# Side-chain substitutions in a minibinder against the FMN phosphatase YigB

Target, YigB of the HAD superfamily, from the Terrabacteria group: MRVVIDSRSTLVIDFDGVIVDSEPIRRRETERSHREGAPRQQTYARIQALIMQTPPRPEALSLIARFPTKDIVIATNNLSANVREYLDAWLPSLSAASIFSRLDLGLAKETEDFWRRLGAILNRPSDTLRVYDDSADVCAIAAKVGMQVHRVETGVAG

Starting minibinder, 63 residues: PKRFKFTSRSKRRLARRLREELEELKENGLLEDYFDPFGFDTSDPDFVDDFGNAILSAAFALS

Structure prediction before any mutation:
Amino acid sequence: MRVVIDSRSTLVIDFDGVIVDSEPIRRRETERSHREGAPRQQTYARIQALIMQTPPRPEALSLIARFPTKDIVIATNNLSANVREYLDAWLPSLSAASIFSRLDLGLAKETEDFWRRLGAILNRPSDTLRVYDDSADVCAIAAKVGMQVHRVETGVAG
Amino acid sequence: PKRFKFTSRSKRRLARRLREELEELKENGLLEDYFDPFGFDTSDPDFVDDFGNAILSAAFALS
Repeated sequence: MRVVIDSRSTLVIDFDGVIVDSEPIRRRETERSHREGAPRQQTYARIQALIMQTPPRPEALSLIARFPTKDIVIATNNLSANVREYLDAWLPSLSAASIFSRLDLGLAKETEDFWRRLGAILNRPSDTLRVYDDSADVCAIAAKVGMQVHRVETGVAG
Repeated sequence: PKRFKFTSRSKRRLARRLREELEELKENGLLEDYFDPFGFDTSDPDFVDDFGNAILSAAFALS
């Protein structure tokens, strides 16, 4: 009975690999940097600048459109500054969305405590959180905590 | 399709946001934890300022 009454869901969406296909950029630029001996800060900065020029994945746009903006939060291992700047540029409807990062929670997404603390802050039952993440490890951990988990593929979806 | 412009204002805003976040990470003892996988020398007293300048430089190089 209680499950039938509580139909409201919160979208908990990853940034890297879900909103933007950042992994090919990171891989390519890291390999170039290693080969050329480029400074690490410069490489990180170049990667972020290239990500800023990369439009959101169409699949993420479709997913975001299915939820009221007040019911969308970002869970990320990235820096909040990187995510916030990207959202301001490409998804301004989410400029005020909550971002839960290592700074915000003091924890990485690969821990159960990250997900328990996220659920507590949102004050929502775990099974009302719909988590989209491209990491199998993160998905397994969030599912263990009781969240509805959807692993995002980084290639062509069949 | 919307065209993105990485303007001088957006470049400076990113650099400011990063500097603010990196200072907060430093205050909370999380700076090294976040950057160890990337192999950074976070003990450099200019680390945060150098990072902000790297963002501006990279954004100009791509413009």

The site spanned a target helix running through R40, Q41, Y44, A45 and M52, a second helix bearing A81, N82, E85, D88 and W90, and a patch around L79 and L103. Binder helix 3 lay along the first of these helices. Binder helix 1 faced the second and reached the leucines, while helix 2 and the following loop approached target R40 and Y44.

All structures and binding effects here were computed, and none was measured. Each round modified the incumbent, the best design so far.

## Round 1

The substitution I55S, in binder helix 3, was predicted to impair binding severely. Isoleucine had rested against target A45, and with serine the binder could not be placed reliably. A small polar side chain probably left that nonpolar spot poorly covered.

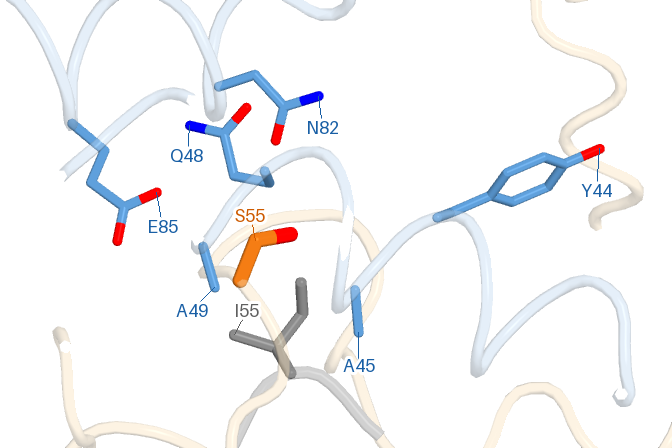
I55S near target Y44, A45 and A49, with the old side chain gray, the new one orange and target residues blue. Only one of the repeated predictions is pictured each time, with dashes for its possible hydrogen bonds; a bond that most other predictions lack is treated as absent in the text.

## Round 2

Together, L25K and F51H were far inferior by the score. In helix 1, L25 had touched target L103, and in helix 3, F51 had met target Q41 and Y44. No dependable arrangement emerged. Both substitutions made a hydrophobic contact more polar, so either could have been responsible.

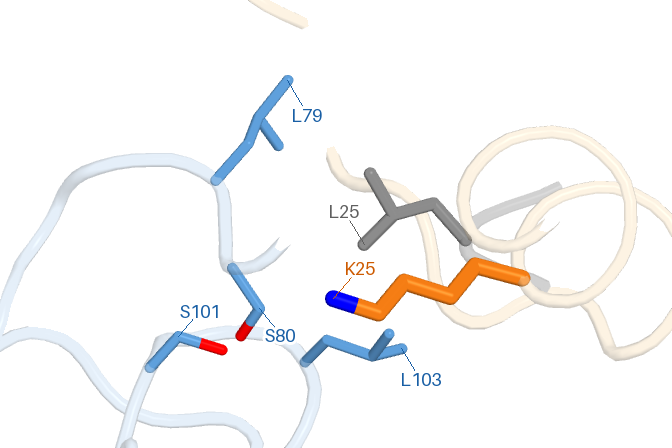
L25K, overlaid on the earlier design's pose, near target L79 and L103.

## Round 3

For A54T, in helix 3, the predicted effect was strongly negative. Alanine had sat against target Q41, and the variant's position on the target was uncertain. Threonine branches close to the backbone, which may have crowded the interface or strained the helix.

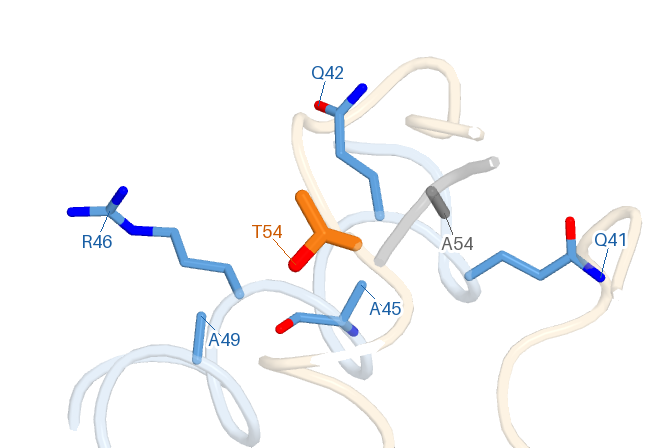
A54T, overlaid on the earlier design's pose, near target Q41 and A45.

## Round 4

F4I, in the binder's opening loop, was predicted to improve binding and was carried forward. Phenylalanine had touched target M52, A89 and W90. Isoleucine retained A89 and W90, while binder Y34 gained contact with target R102. A more compact hydrophobic group may have fitted better beside the tryptophan.

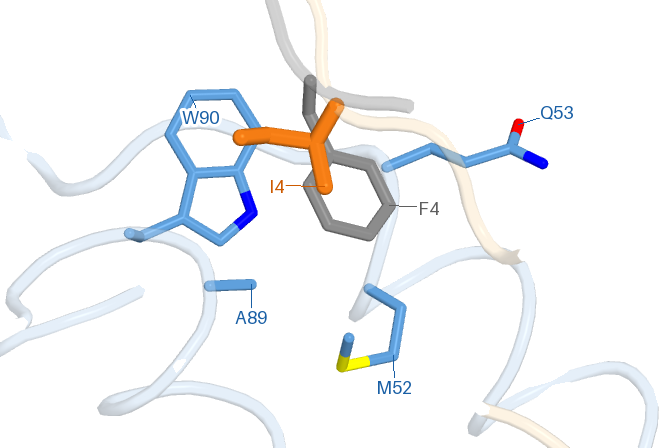
F4I beside target M52, A89 and W90.

## Round 5

F51I was predicted to stabilize the complex, and it joined the incumbent. This helix 3 position kept its contact with target Y44 but gave up Q41. Meanwhile, binder F35 reached target Y44, and binder Y34 formed a hydrogen bond to target N78. Removing the ring while staying hydrophobic perhaps let helix 2 settle closer.

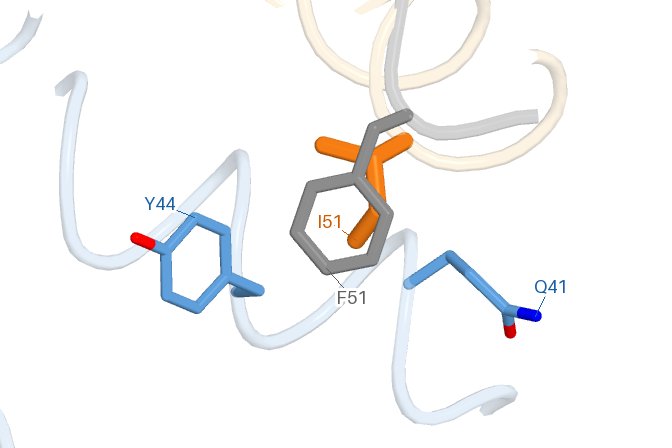
F51I beside target Q41 and Y44.

## Round 6

Combining F47R with L62S, both in helix 3, was predicted to diminish binding sharply. L62 had touched target A49, whereas F47 had no consistent partner in this incumbent. The variant could not be docked with confidence. Lost hydrophobic cover or a disturbed binder fold could explain this, but the two substitutions were not separated.

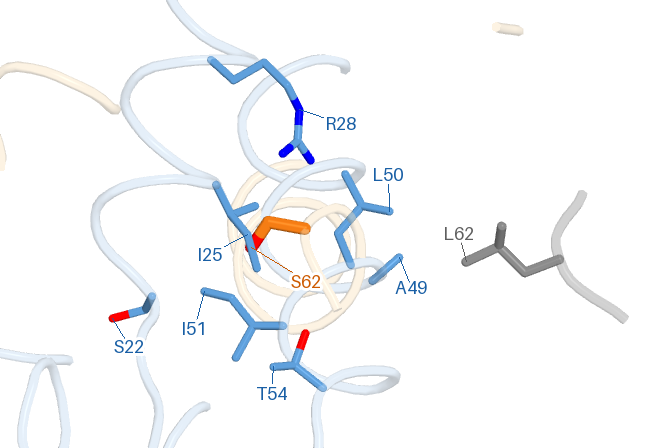
L62S, overlaid on the earlier design's pose, near target A49 and L50.

## Round 7

The pair L14E and D33E had a large negative predicted effect. In helix 1, L14 had lain against target A81 and E85. Glutamate lost A81 and put a negative charge beside E85. In helix 2, E33 gained a backbone hydrogen bond to target R102, which D33 had only grazed. Charge repulsion at position 14 seemed the likelier cause, though it was not isolated.

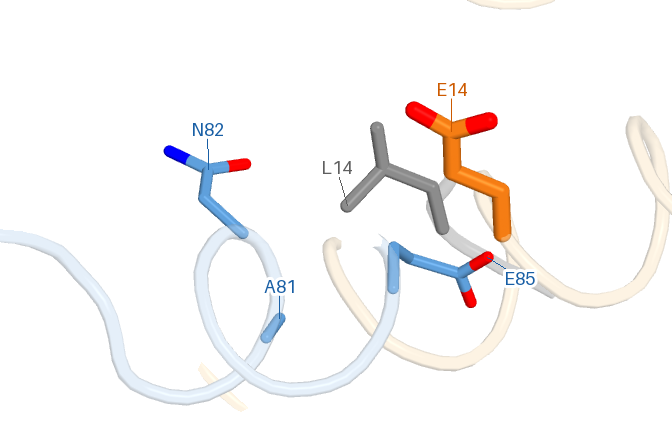
L14E beside target A81, N82 and E85.

## Round 8

D50E, in helix 3, was inferior by the score. The longer acid turned a simple contact with target Q41 into a hydrogen bond. However, hydrogen bonds from binder Y34 to target N78 and from the binder F38 backbone to target R40 disappeared. The local gain may have cost more elsewhere.

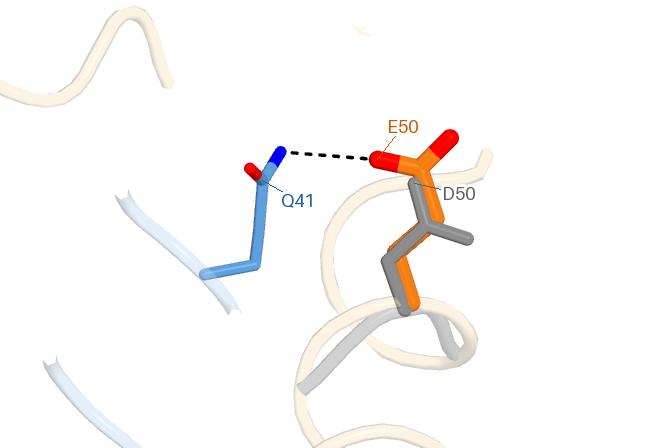
D50E beside target Q41.

## Round 9

L14Y, in helix 1, was predicted to boost binding and was kept. Tyrosine preserved leucine's contacts with target A81 and E85, extended to M52 and hydrogen-bonded to N82. The binder I4 backbone also gained a hydrogen bond to target Q53. A ring with a polar tip appeared to suit this partly greasy, partly polar surface.

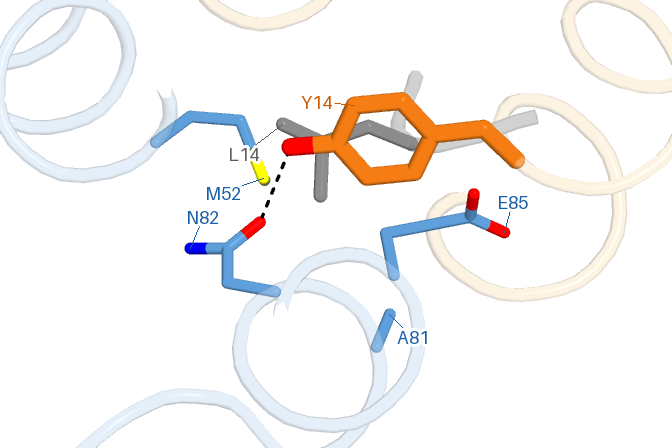
L14Y among target M52, A81, N82 and E85.

## Round 10

D44S left predicted binding essentially unchanged, and the incumbent stayed. Neither side chain at this binder loop position engaged the target consistently, which probably explained why removing the charge mattered so little.

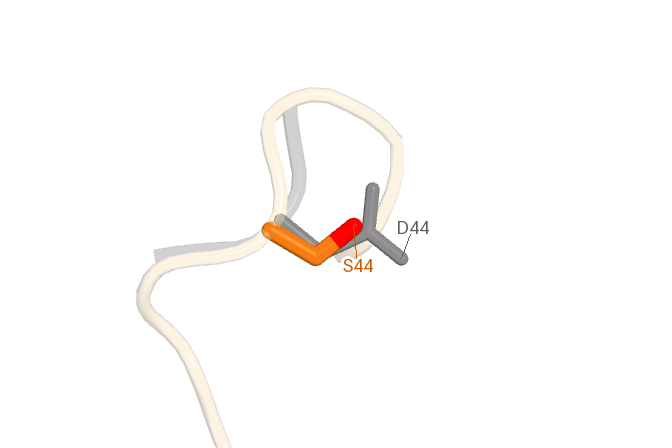
D44S, with no target residue near enough to be drawn.

## Round 11

Y14F was predicted to destabilize the complex. Phenylalanine touched target N82 and E85, but the hydrogen bond to N82 was gone, as were the contacts with M52 and A81. Because only the hydroxyl had been removed, this suggested that it both supplied a bond and positioned the ring.

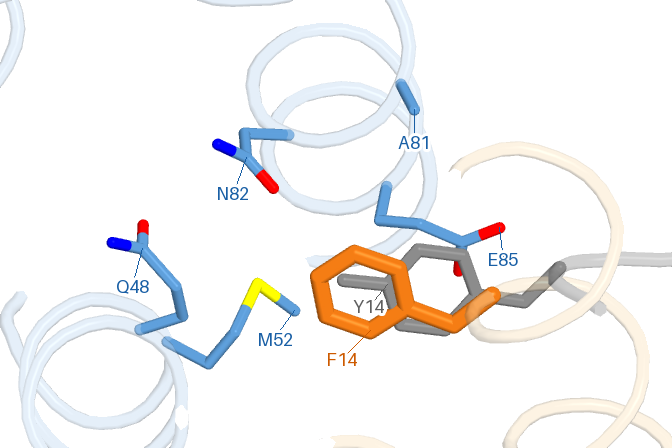
Y14F among target M52, A81, N82 and E85.

## Round 12

A variant carrying R17K and F40H proved far inferior by the score. In helix 1, R17 had formed salt bridges with target E85 and D88, whereas lysine merely brushed A81. In the loop, F40 had covered target R40, Q41 and Y44, and histidine kept only R40. Retaining the positive charge did not preserve the bridges here, although either substitution could have driven the decline.

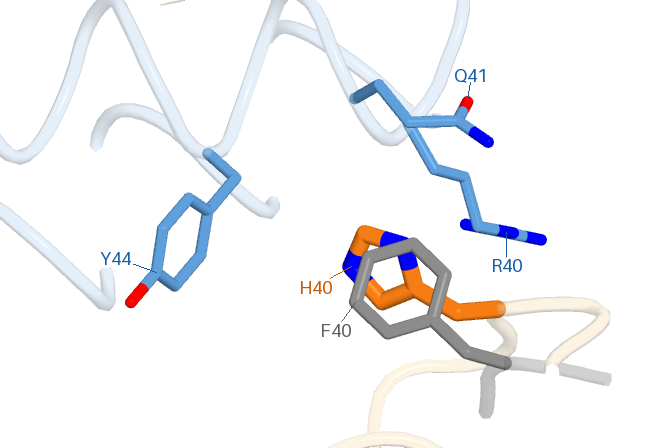
F40H beside target R40, Q41 and Y44.

## Round 13

The predicted effect of A58I, in helix 3, was negative. Isoleucine added target A49 to the existing A45 contact, but binder R13 lost its salt bridge to target D88, and binder Y14 lost target M52. Extra bulk between the helices may have shifted the rest of the binder.

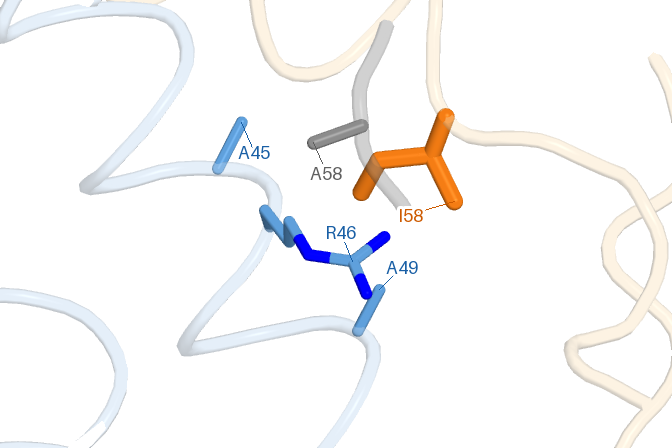
A58I beside target A45, R46 and A49.

## Round 14

L25I with F40M was superior by the score, and both entered the incumbent. I25 still met target L103, while M40 kept target Q41 and Y44 but released R40. Binder N28 now touched target L103, binder Y34 hydrogen-bonded to that leucine's backbone, and binder F35 reached target L79. A closer fit around the leucines may have outweighed a lost salt bridge between binder D33 and target R102. Neither substitution could be credited alone.

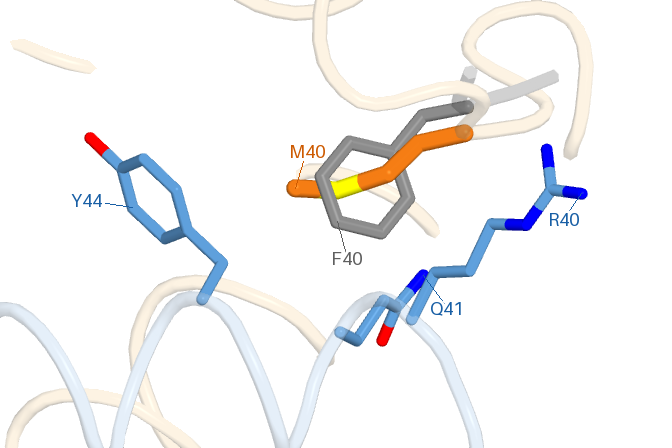
F40M beside target R40, Q41 and Y44.

## Round 15

Y14Q and L18A, both in helix 1, were predicted to impair binding greatly. Glutamine touched only target E85, giving up M52, A81 and the N82 hydrogen bond. Alanine scarcely reached target A81, where L18 had rested. Shrinking both side chains probably stripped too much nonpolar surface from this helix face.

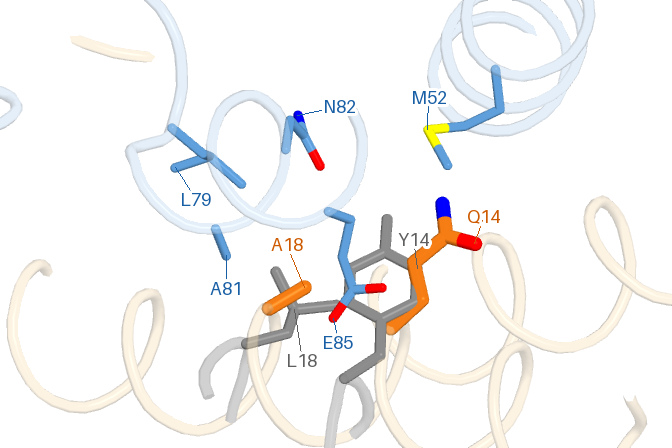
Y14Q and L18A near target M52, A81, N82 and E85.

## Round 16

In helix 2, F35M was predicted to destabilize the complex substantially. Phenylalanine had spanned target Y44 and L79, but methionine held only Y44, and binder Y14 lost target M52 and A81. The rigid ring may have tied the two sides of the site together better than a flexible chain could.

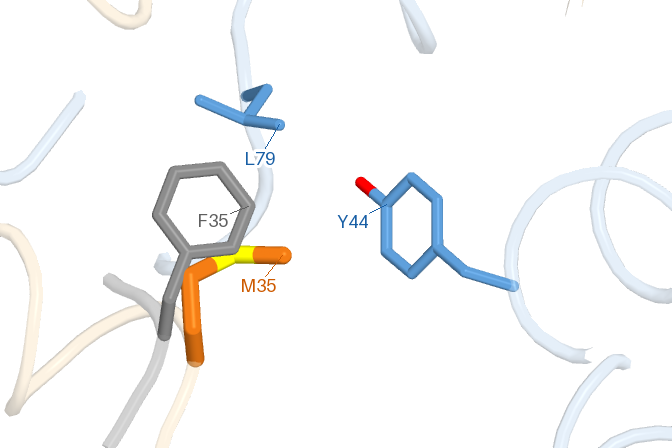
F35M beside target Y44 and L79.

## Round 17

D50E plus I51L made no appreciable difference to predicted binding, and neither was adopted. Either acid only skimmed target Q41, and leucine met target Q41 and Y44 as isoleucine had. The contacts did not explain why D50E was tolerated here after faring worse alone in an earlier incumbent.

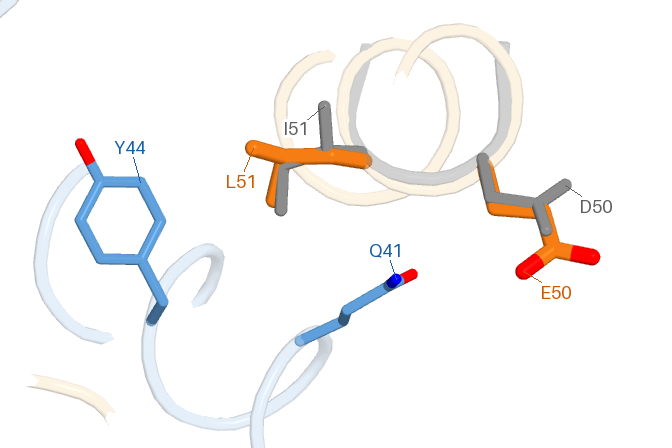
I51L and D50E beside target Q41 and Y44.

## Round 18

F47T was predicted to diminish binding steeply. In this incumbent F47 lay against target Q41, and threonine yielded no trustworthy placement. Together with round 6, this hinted that the ring supported helix 3 beyond its modest direct contact.

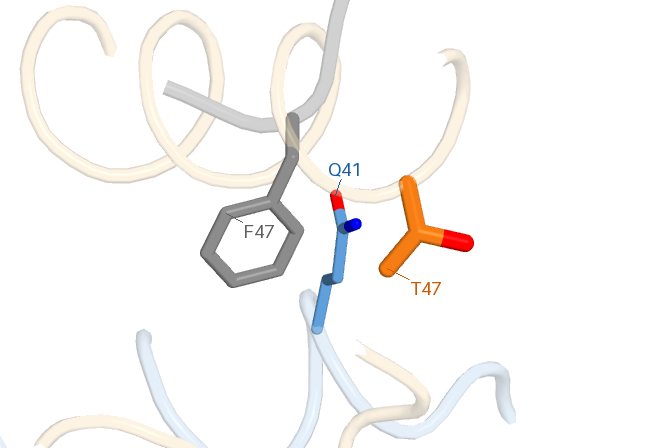
F47T, overlaid on the earlier design's pose, near target Q41.

## Round 19

G39D, in the loop after helix 2, had a strongly negative predicted effect. Glycine had made only glancing contact with target R40, and the variant's binding geometry was unresolved. An acid near arginine might seem attractive, but the loop possibly needed glycine's small size or unusual backbone angles.

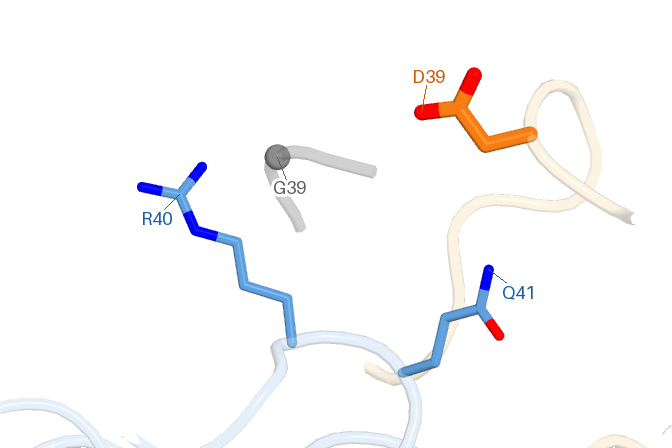
G39D, overlaid on the earlier design's pose, near target R40 and Q41.

## The resulting design

The best design carried F4I, L14Y, L25I, F40M and F51I. It was far superior to the start by the score, and its interface was predicted with confidence.

Final sequence: PKRIKFTSRSKRRYARRLREELEEIKENGLLEDYFDPFGMDTSDPDFVDDIGNAILSAAFALS

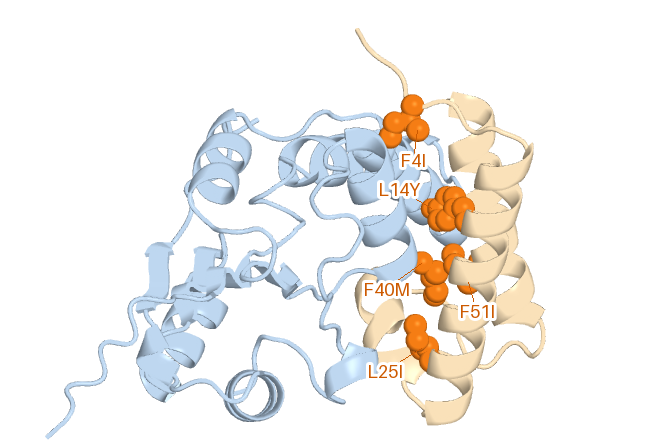
The whole final complex, with the target pale blue, the binder pale orange and side chains that differ from the start as orange spheres.

## What the predictions favored

On binder helix 1, the predictions favored tyrosine at 14, reaching target M52 and hydrogen-bonding to N82. The best design also kept arginines at 13 and 17 opposite target E85 and D88, glutamate at 21 bonded to the backbone of target S80 and A81, and aliphatic residues at 18 and 25 against target A81 and L103.

Around target Q41, Y44, A45 and L79, they favored hydrophobic cover from binder F35, F47, I51 and I55, with M40 supported only in combination with I25. Isoleucine outperformed phenylalanine at binder positions 4 and 51. Small residues were preferred at 39, 54 and 58: glycine in the loop and alanines facing the target helix.

The changes to avoid were polar replacements at hydrophobic contacts, added bulk at those small positions, loss of the rings at 35 and 47 and, on the evidence of paired substitutions, an acid beside target E85.